Designing an antibody Fv against a Tfx family protein

The target was a Tfx family DNA-binding protein from the TACK group, possibly a single domain of it.

Target sequence: MPRKYGFLSELQFKVLQLRVERGLSQAEVAKTLGTTRENVTIIENRAKRNVRLAEETIQAYKALLCAAKVNIKAGTHLVDVPGIVVKAGDEIGVKLKVNFTRIYDEVRFKAGDRVSGSRVVKPFTIAIFRDGNIEVTRGLE

Starting Fv: VH: QVQLQQSGDDLVKPGASVKLSCKASGYTFTDDFMDWIKQRPGQGLEWIGRIVPAKGKVYYNEIFKGKATLTVDISSSTAYIQLSSLSSEDSAVYFCARLEFVIGGMDYWGQGTSVTVSS VL: DIQMTQSPASLSASVGETVTITCRTSGDVRSGLAWYQQKQGKSPQLLVYNTNRLKDGVPSRFSGSGSVTQYTLKISSLQPEDFGNYYCQHDIFMEVTFGGGTKVEIK

Computed backbone of the complex, before any changes:
Amino acid sequence: MPRKYGFLSELQFKVLQLRVERGLSQAEVAKTLGTTRENVTIIENRAKRNVRLAEETIQAYKALLCAAKVNIKAGTHLVDVPGIVVKAGDEIGVKLKVNFTRIYDEVRFKAGDRVSGSRVVKPFTIAIFRDGNIEVTRGLE
Amino acid sequence: QVQLQQSGDDLVKPGASVKLSCKASGYTFTDDFMDWIKQRPGQGLEWIGRIVPAKGKVYYNEIFKGKATLTVDISSSTAYIQLSSLSSEDSAVYFCARLEFVIGGMDYWGQGTSVTVSS
Amino acid sequence: DIQMTQSPASLSASVGETVTITCRTSGDVRSGLAWYQQKQGKSPQLLVYNTNRLKDGVPSRFSGSGSVTQYTLKISSLQPEDFGNYYCQHDIFMEVTFGGGTKVEIK
């Protein structure tokens, strides 16, 4: 059937849409769809399970694509981070698909709490993928 | 308290150079970034570049390469912009502003320095 | 390069009205968008960062929203001190882009 919503059925998507976009309770969704609140709960739980499984599938696939991990130590100056990543990619024969601006944006978005001013104050990890993409992740807490 | 105190307004002749200053206080100068912004009369904001005081590294907006030179003097906590080969298009107010990396925004601004280029 | 299109270029509103200013970006800026107010003859002042975070000391009648490529600054219950120019801005560290500005005039 339609692939418009990935692994979510049209009904599953509609239930989530009413809950998320319109803020309706399960009872209000049930009234809107002409069904029981219990049935809405079942549909929503299946929808959320499908979302969780899809997220887990994507993470498993990314793990297969990961070619290297680079630890960015506390004390590292932010300006030096893209050069460290490029050097690590070169050592494993991976040409990065992203420019320095994108690397800084990833650090800000994913590890901003690890940075103070222009310096890294708590370590974080940058994964390099075989396709030349990167991902910034937090290190062990 | 963070303050950025800019040098006084200048009236300069075409073809000359001018060097404007921005003295920082209330924070550790080498802990953050400093940006320079141009605003012509009645116009919007135009980013000139960013200097990293701790490293002396500069990132320029391409259209200001060759026009602007950003430097710092760490011992005086002062950032500078030098504008060369001045023309009427360089008549503007020039601001320094501290860039806070995590927020991606300029949380403190200098008062601006007006440069007027006339014969 | 991320292009920034800010609208409207100008507006007039009465004290007490609610106004909305929009900034569109040519690419996803991950909600990393800031808003500034500049009163005539003064330096710009940061109002909102990261889309919806109010800088300390900014009145709660200012609010930001948006995602991906469309962002909005809302001024509820406009006050006389709110007239001036407003700019959106994004920063991908080595690249800063300002919107073209919106002039807000109090009627």

The site combined helical residues (L78 to D80 and a face running from T101 to G112) with loop residues (H77 and V115 to R119). Binder residues are labelled HC for heavy chain or LC for light chain, unlabelled residues are the target's, and numbering is sequential along each chain. All structures and outcomes were computed by a model, and none was checked experimentally. The starting Fv was the first working design.

1. The first candidate combined HC K55R and LC I92L. The lysine had rested against H77 and formed a salt bridge with D80, while the isoleucine touched T101. The pair was predicted to weaken binding greatly. No reliable complex emerged, so the contacts offered no explanation for why such conservative edits fared badly.

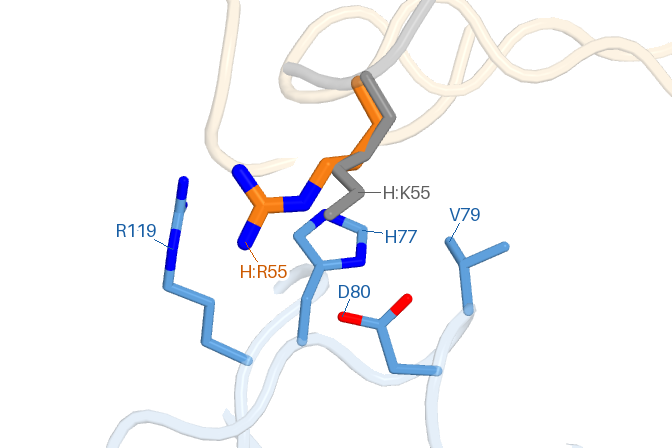
HC K55R overlaid on the earlier pose near H77, V79 and D80, with the old side chain gray, the new one orange and target residues blue. In every panel, a dashed line is a polar contact in that particular model; some don't hold up in repeat predictions, and the text doesn't count them.

2. Next came HC K55H, LC G32I and LC F93Y. The lysine had engaged H77 and D80, the glycine had no consistent partner, and the phenylalanine lay against Y104. Together they were expected to hurt badly. The model could not place the Fv with confidence, leaving the cause unclear.

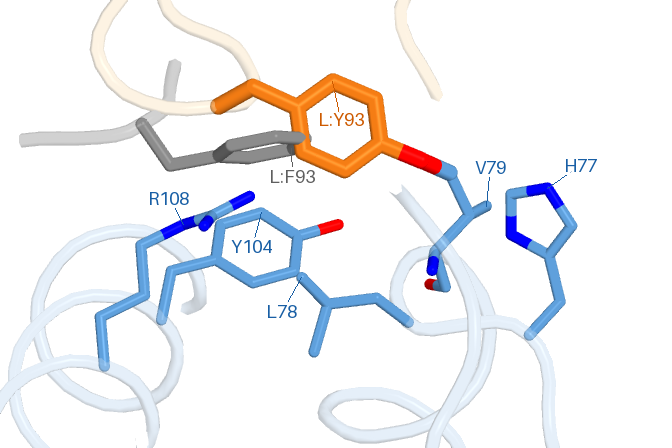
LC F93Y with L78, V79, Y104 and R108.

3. HC T30Y, HC F33Y and HC V52I enlarged residues that had, respectively, grazed S118 and R119, leaned on S118, and contacted V79. This candidate was predicted to bind far more weakly and had no dependable pose. The added bulk may have crowded the site.

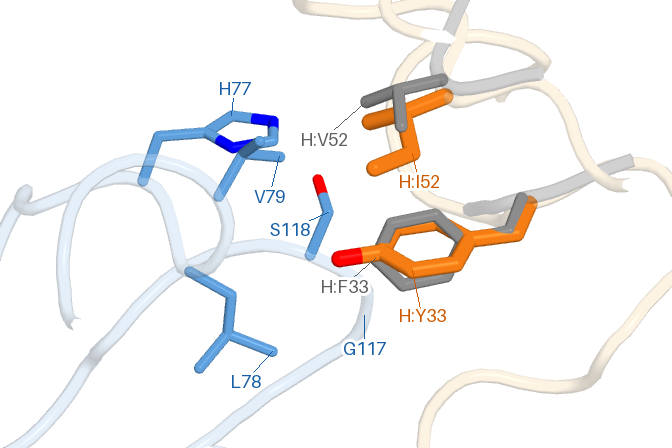
HC F33Y and HC V52I overlaid on the earlier pose beside V79 and S118.

4. HC G104K, LC R30Y and LC D91N all altered charge. The glycine had brushed R108. The arginine had paired with D105 and E106, touched F109 and sat near the positive R102, while the aspartate held R108 by a salt bridge and a backbone hydrogen bond. The set was predicted to impair binding severely. With no trustworthy pose, the removal of salt-bridging groups was only a plausible cause.

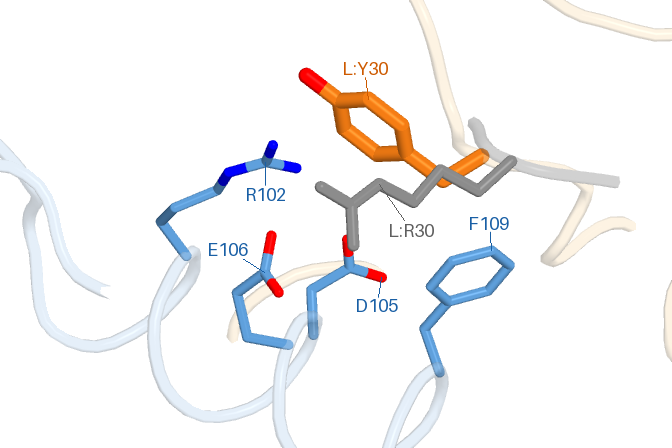
LC R30Y overlaid on the earlier pose near D105, E106 and F109.

5. In HC D32W, HC K55H and HC V102N, the outgoing aspartate had skimmed G117 and S118, the lysine had engaged H77 and D80, and the valine had grazed R108, G112 and V115. These edits were predicted to strengthen binding and entered the working design. The tryptophan lay on G117, the histidine met H77 and V79, and the asparagine touched G112 while hydrogen bonding to the V115 backbone. Glycine leaves room for a flat ring, and an amide suits exposed backbone, which may have outweighed the lost D80 salt bridge.

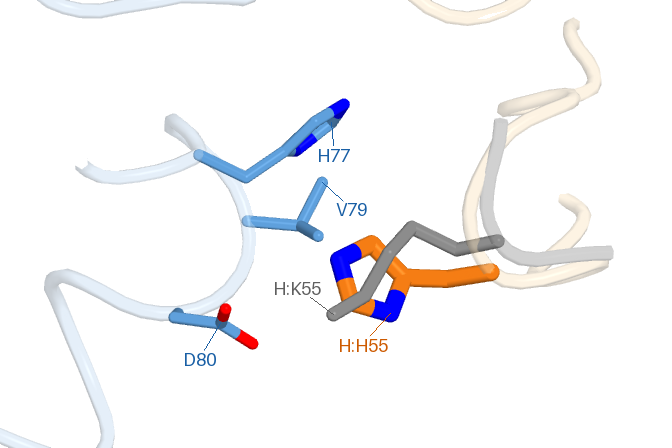
HC K55H with H77, V79 and D80.

6. HC E100H, HC I103E and LC F93P followed. The glutamate had hydrogen bonded to the G117 backbone, and the isoleucine's backbone to R108. The phenylalanine had contacted T101, R102 and D105, its backbone bonding to D105. A large weakening of binding was predicted, with no credible pose. Proline lacks a backbone NH and restricts loop shape, making it one suspect.

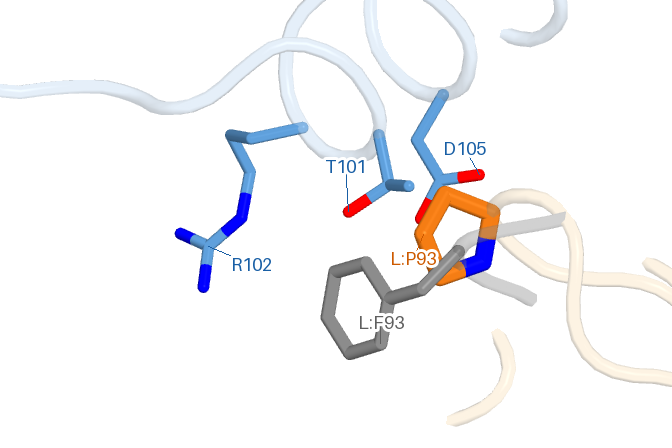
LC F93P overlaid on the earlier pose beside T101, R102 and D105.

7. HC H55L, HC N102Y and HC G104R replaced the histidine on H77 and V79, the asparagine at G112 and V115, and the glycine skirting R108. The combination was expected to hurt considerably. Leucine kept both contacts, but tyrosine lost the V115 hydrogen bond, and arginine reached D105 while pressing against R108. The missing bond and repulsion between the arginines probably contributed.

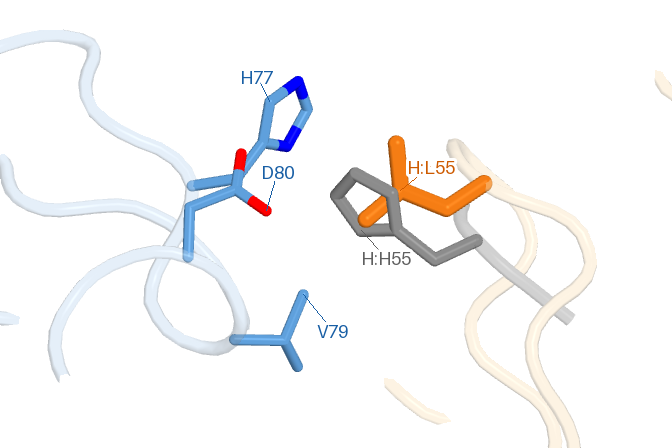
HC H55L with H77, V79 and D80.

8. LC G32Q, LC D91Y and LC I92Y changed a glycine at the edge of R108 and F109, an aspartate whose backbone bonded to R108, and an isoleucine against F109. The Fv was predicted to bind much more weakly. Glutamine hydrogen bonded to R108 and the tyrosines met R108 and D105, but the aspartate's bond vanished, as did the one from HC N102 to V115. Three larger side chains may have displaced the Fv.

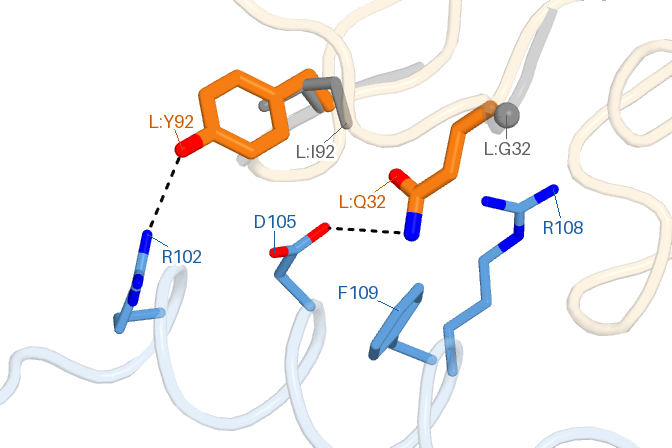
LC I92Y and LC G32Q near D105, R108 and F109.

9. HC L99F replaced a leucine with no lasting target contact, and LC I92N replaced the isoleucine on F109. The two were predicted to improve binding and were carried forward. The phenylalanine only grazed R108, and the asparagine touched T101. LC S31 gained contact with R108 and LC M94 with F100, while several HC contacts lapsed. This reshuffling did not clearly explain the gain.

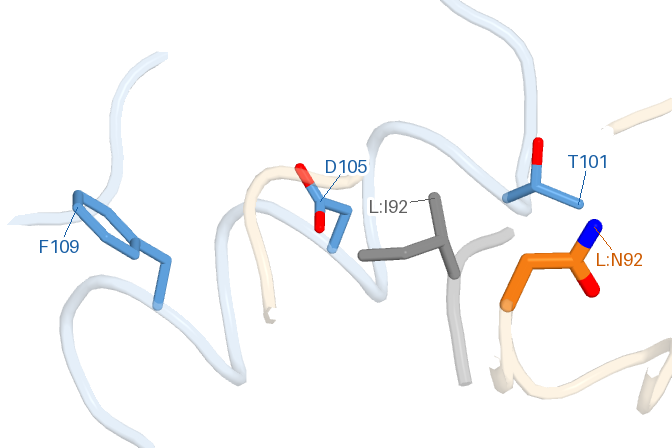
LC I92N with T101, D105 and F109.

10. HC F33Y, HC F101W and LC F93V altered three phenylalanines. The first had touched L78 and S118, and the last Y104. HC F101 had nestled among L78, Y104, V107, R108 and V115, its backbone bonding to R108. The edits were predicted to impair binding sharply, and no convincing complex formed. Tryptophan may have fitted that pocket poorly.

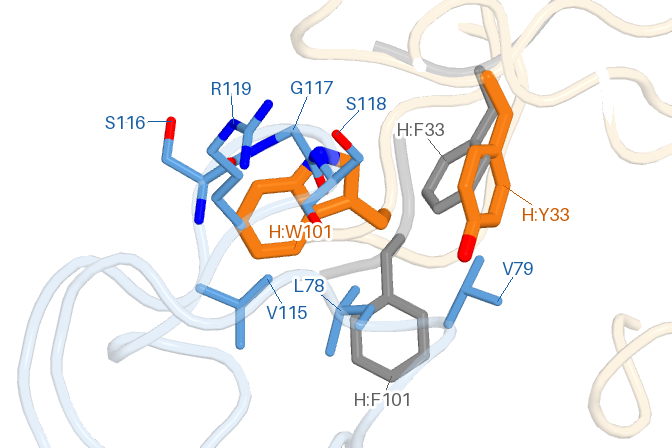
HC F101W and HC F33Y overlaid on the earlier pose near L78, V115 and S118.

11. HC F33Y was then paired with HC F101L, changing the ring on L78 and S118 and the ring in the pocket. Binding was predicted to weaken drastically, again without a reliable pose. The pocket may favor phenylalanine's shape, but HC F33Y was common to candidates 3, 10 and 11 and could itself have been responsible.

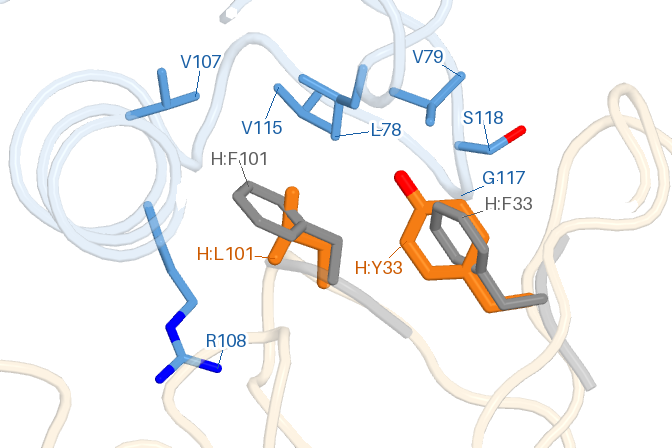
HC F101L and HC F33Y with L78, V107, V115 and S118.

12. HC W32E, HC Y59W and HC F99Q replaced the tryptophan on G117, a tyrosine brushing V79 and Y104, and the phenylalanine grazing R108. They were expected to hurt. Glutamate scarcely reached G117, the other two stayed peripheral, and HC D31 lost its salt bridge to R119. A looser hold on the target loop was the likely cost.

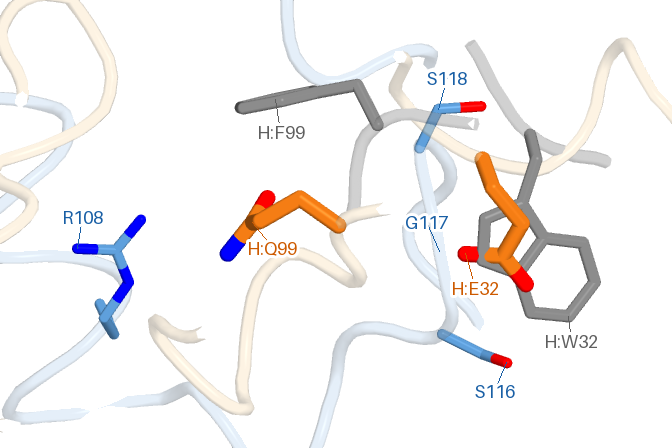
HC W32E and HC F99Q near R108, G117 and S118.

13. LC R30W, LC S31Y and LC D91E came next. The arginine had sat near R102, the serine had bonded to D105 and touched R108, and the aspartate had its salt bridge and backbone bond to R108. This candidate was predicted to bind more weakly. Tryptophan met R102 and D105, tyrosine stayed on R108, and glutamate preserved the salt bridge. Both hydrogen bonds disappeared, however, along with that from HC E100 to G117, which probably outweighed the new contacts.

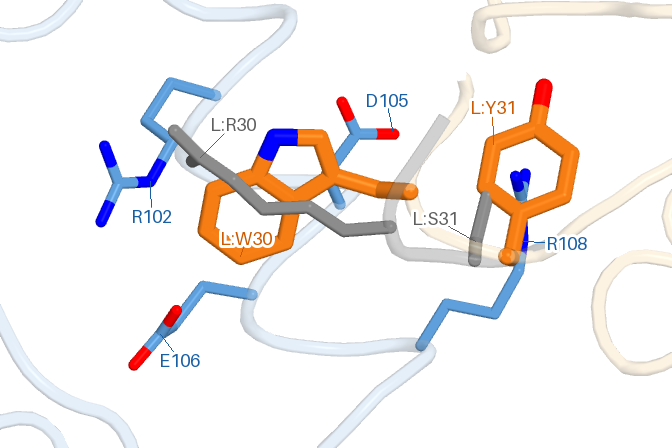
LC R30W and LC S31Y with R102, D105 and R108.

14. HC V52R and LC N92K put positive charges where valine had touched V79 and asparagine T101. They were predicted to weaken binding severely. The pose was too uncertain to interpret, though long cations may be unwelcome beside hydrophobic V79 and an arginine-rich surface.

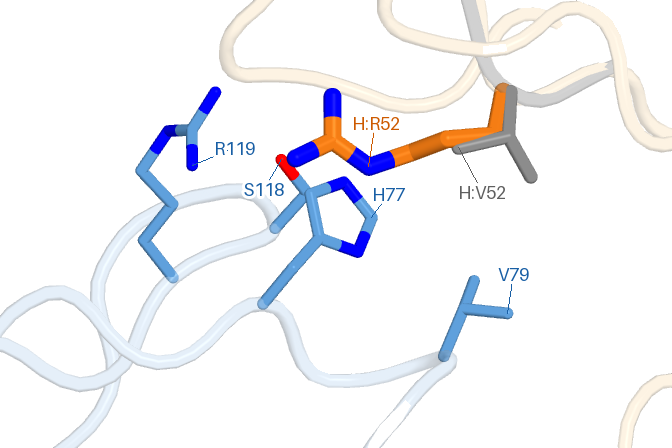
HC V52R overlaid on the earlier pose near V79 and R119.

15. LC R30F, LC D91A and LC F93R removed the arginine near R102, the aspartate holding R108 and the ring against Y104. The trio was expected to hurt greatly. Phenylalanine found F109, and alanine kept only the backbone bond to R108. The new arginine paired with D105 but approached R102, and HC N102 lost its V115 bond. Giving up the R108 salt bridge and Y104 contact may have cost more than was gained.

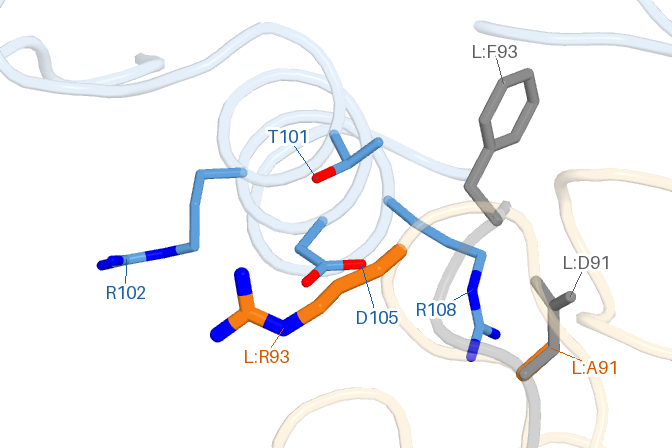
LC F93R and LC D91A near R102, D105 and R108, with the old binder overlaid on the new pose.

16. LC G32I, LC F93Y and LC M94G changed a glycine without a regular partner, the phenylalanine on Y104, and a methionine touching F100 and T101. The set was predicted to strengthen binding and was kept. Isoleucine settled against R108 and F109, while tyrosine spanned T101, Y104 and D105 and hydrogen bonded to D105. The new glycine lost contact but may have made room for them. The first two edits had fared badly in candidate 2, so their effect apparently depended on the surrounding sequence.

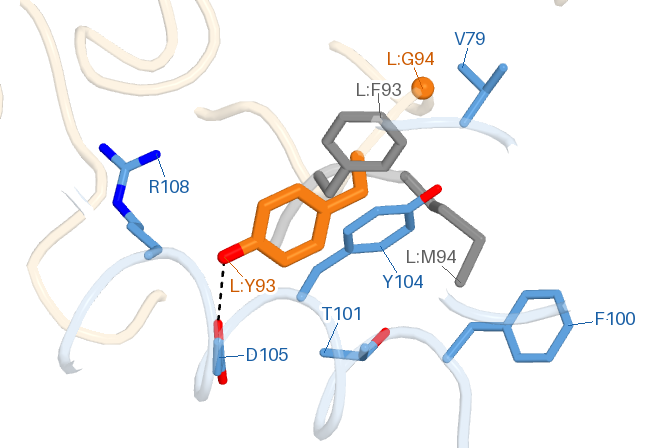
LC F93Y and LC M94G with F100, T101, Y104 and D105.

Candidate 16 was the best overall, with a confidently modelled interface, and was predicted to bind far more tightly than the start. It carried HC D32W, K55H, L99F and V102N, plus LC G32I, I92N, F93Y and M94G.

Final Fv: VH: QVQLQQSGDDLVKPGASVKLSCKASGYTFTDWFMDWIKQRPGQGLEWIGRIVPAHGKVYYNEIFKGKATLTVDISSSTAYIQLSSLSSEDSAVYFCARFEFNIGGMDYWGQGTSVTVSS VL: DIQMTQSPASLSASVGETVTITCRTSGDVRSILAWYQQKQGKSPQLLVYNTNRLKDGVPSRFSGSGSVTQYTLKISSLQPEDFGNYYCQHDNYGEVTFGGGTKVEIK

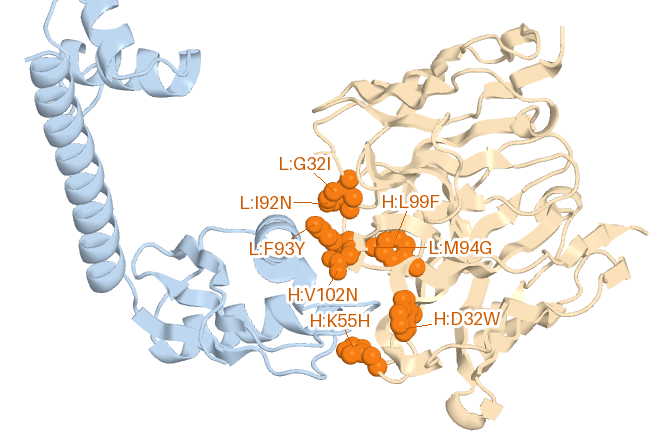
The final complex, with the target pale blue, the binder pale orange and side chains changed from the start as orange spheres.

No edit was tested alone, so preferences at single positions remain inferences. The predictions favored a phenylalanine at HC 101 in the pocket lined by L78, Y104, V107 and V115. Along the target loop, they favored aromatic rings at HC 32 and 33 against G117, acids at HC 31 and 100 for R119 and the G117 backbone, and asparagine at HC 102 for the G112 and V115 backbone. Histidine at HC 55 suited H77, V79 and D80. On the helix, they favored isoleucine at LC 32 against R108 and F109, with LC R30 and LC Y93 engaging D105, in a loop also carrying LC N92 and LC G94.

The predictions argued against new positive charges near R102 or R108, tyrosine at HC 33, and bulk gained at the expense of hydrogen bonds. They also favored leaving LC D91 alone: every candidate that changed it was predicted to bind more weakly, although it made no notable target contact in the final model.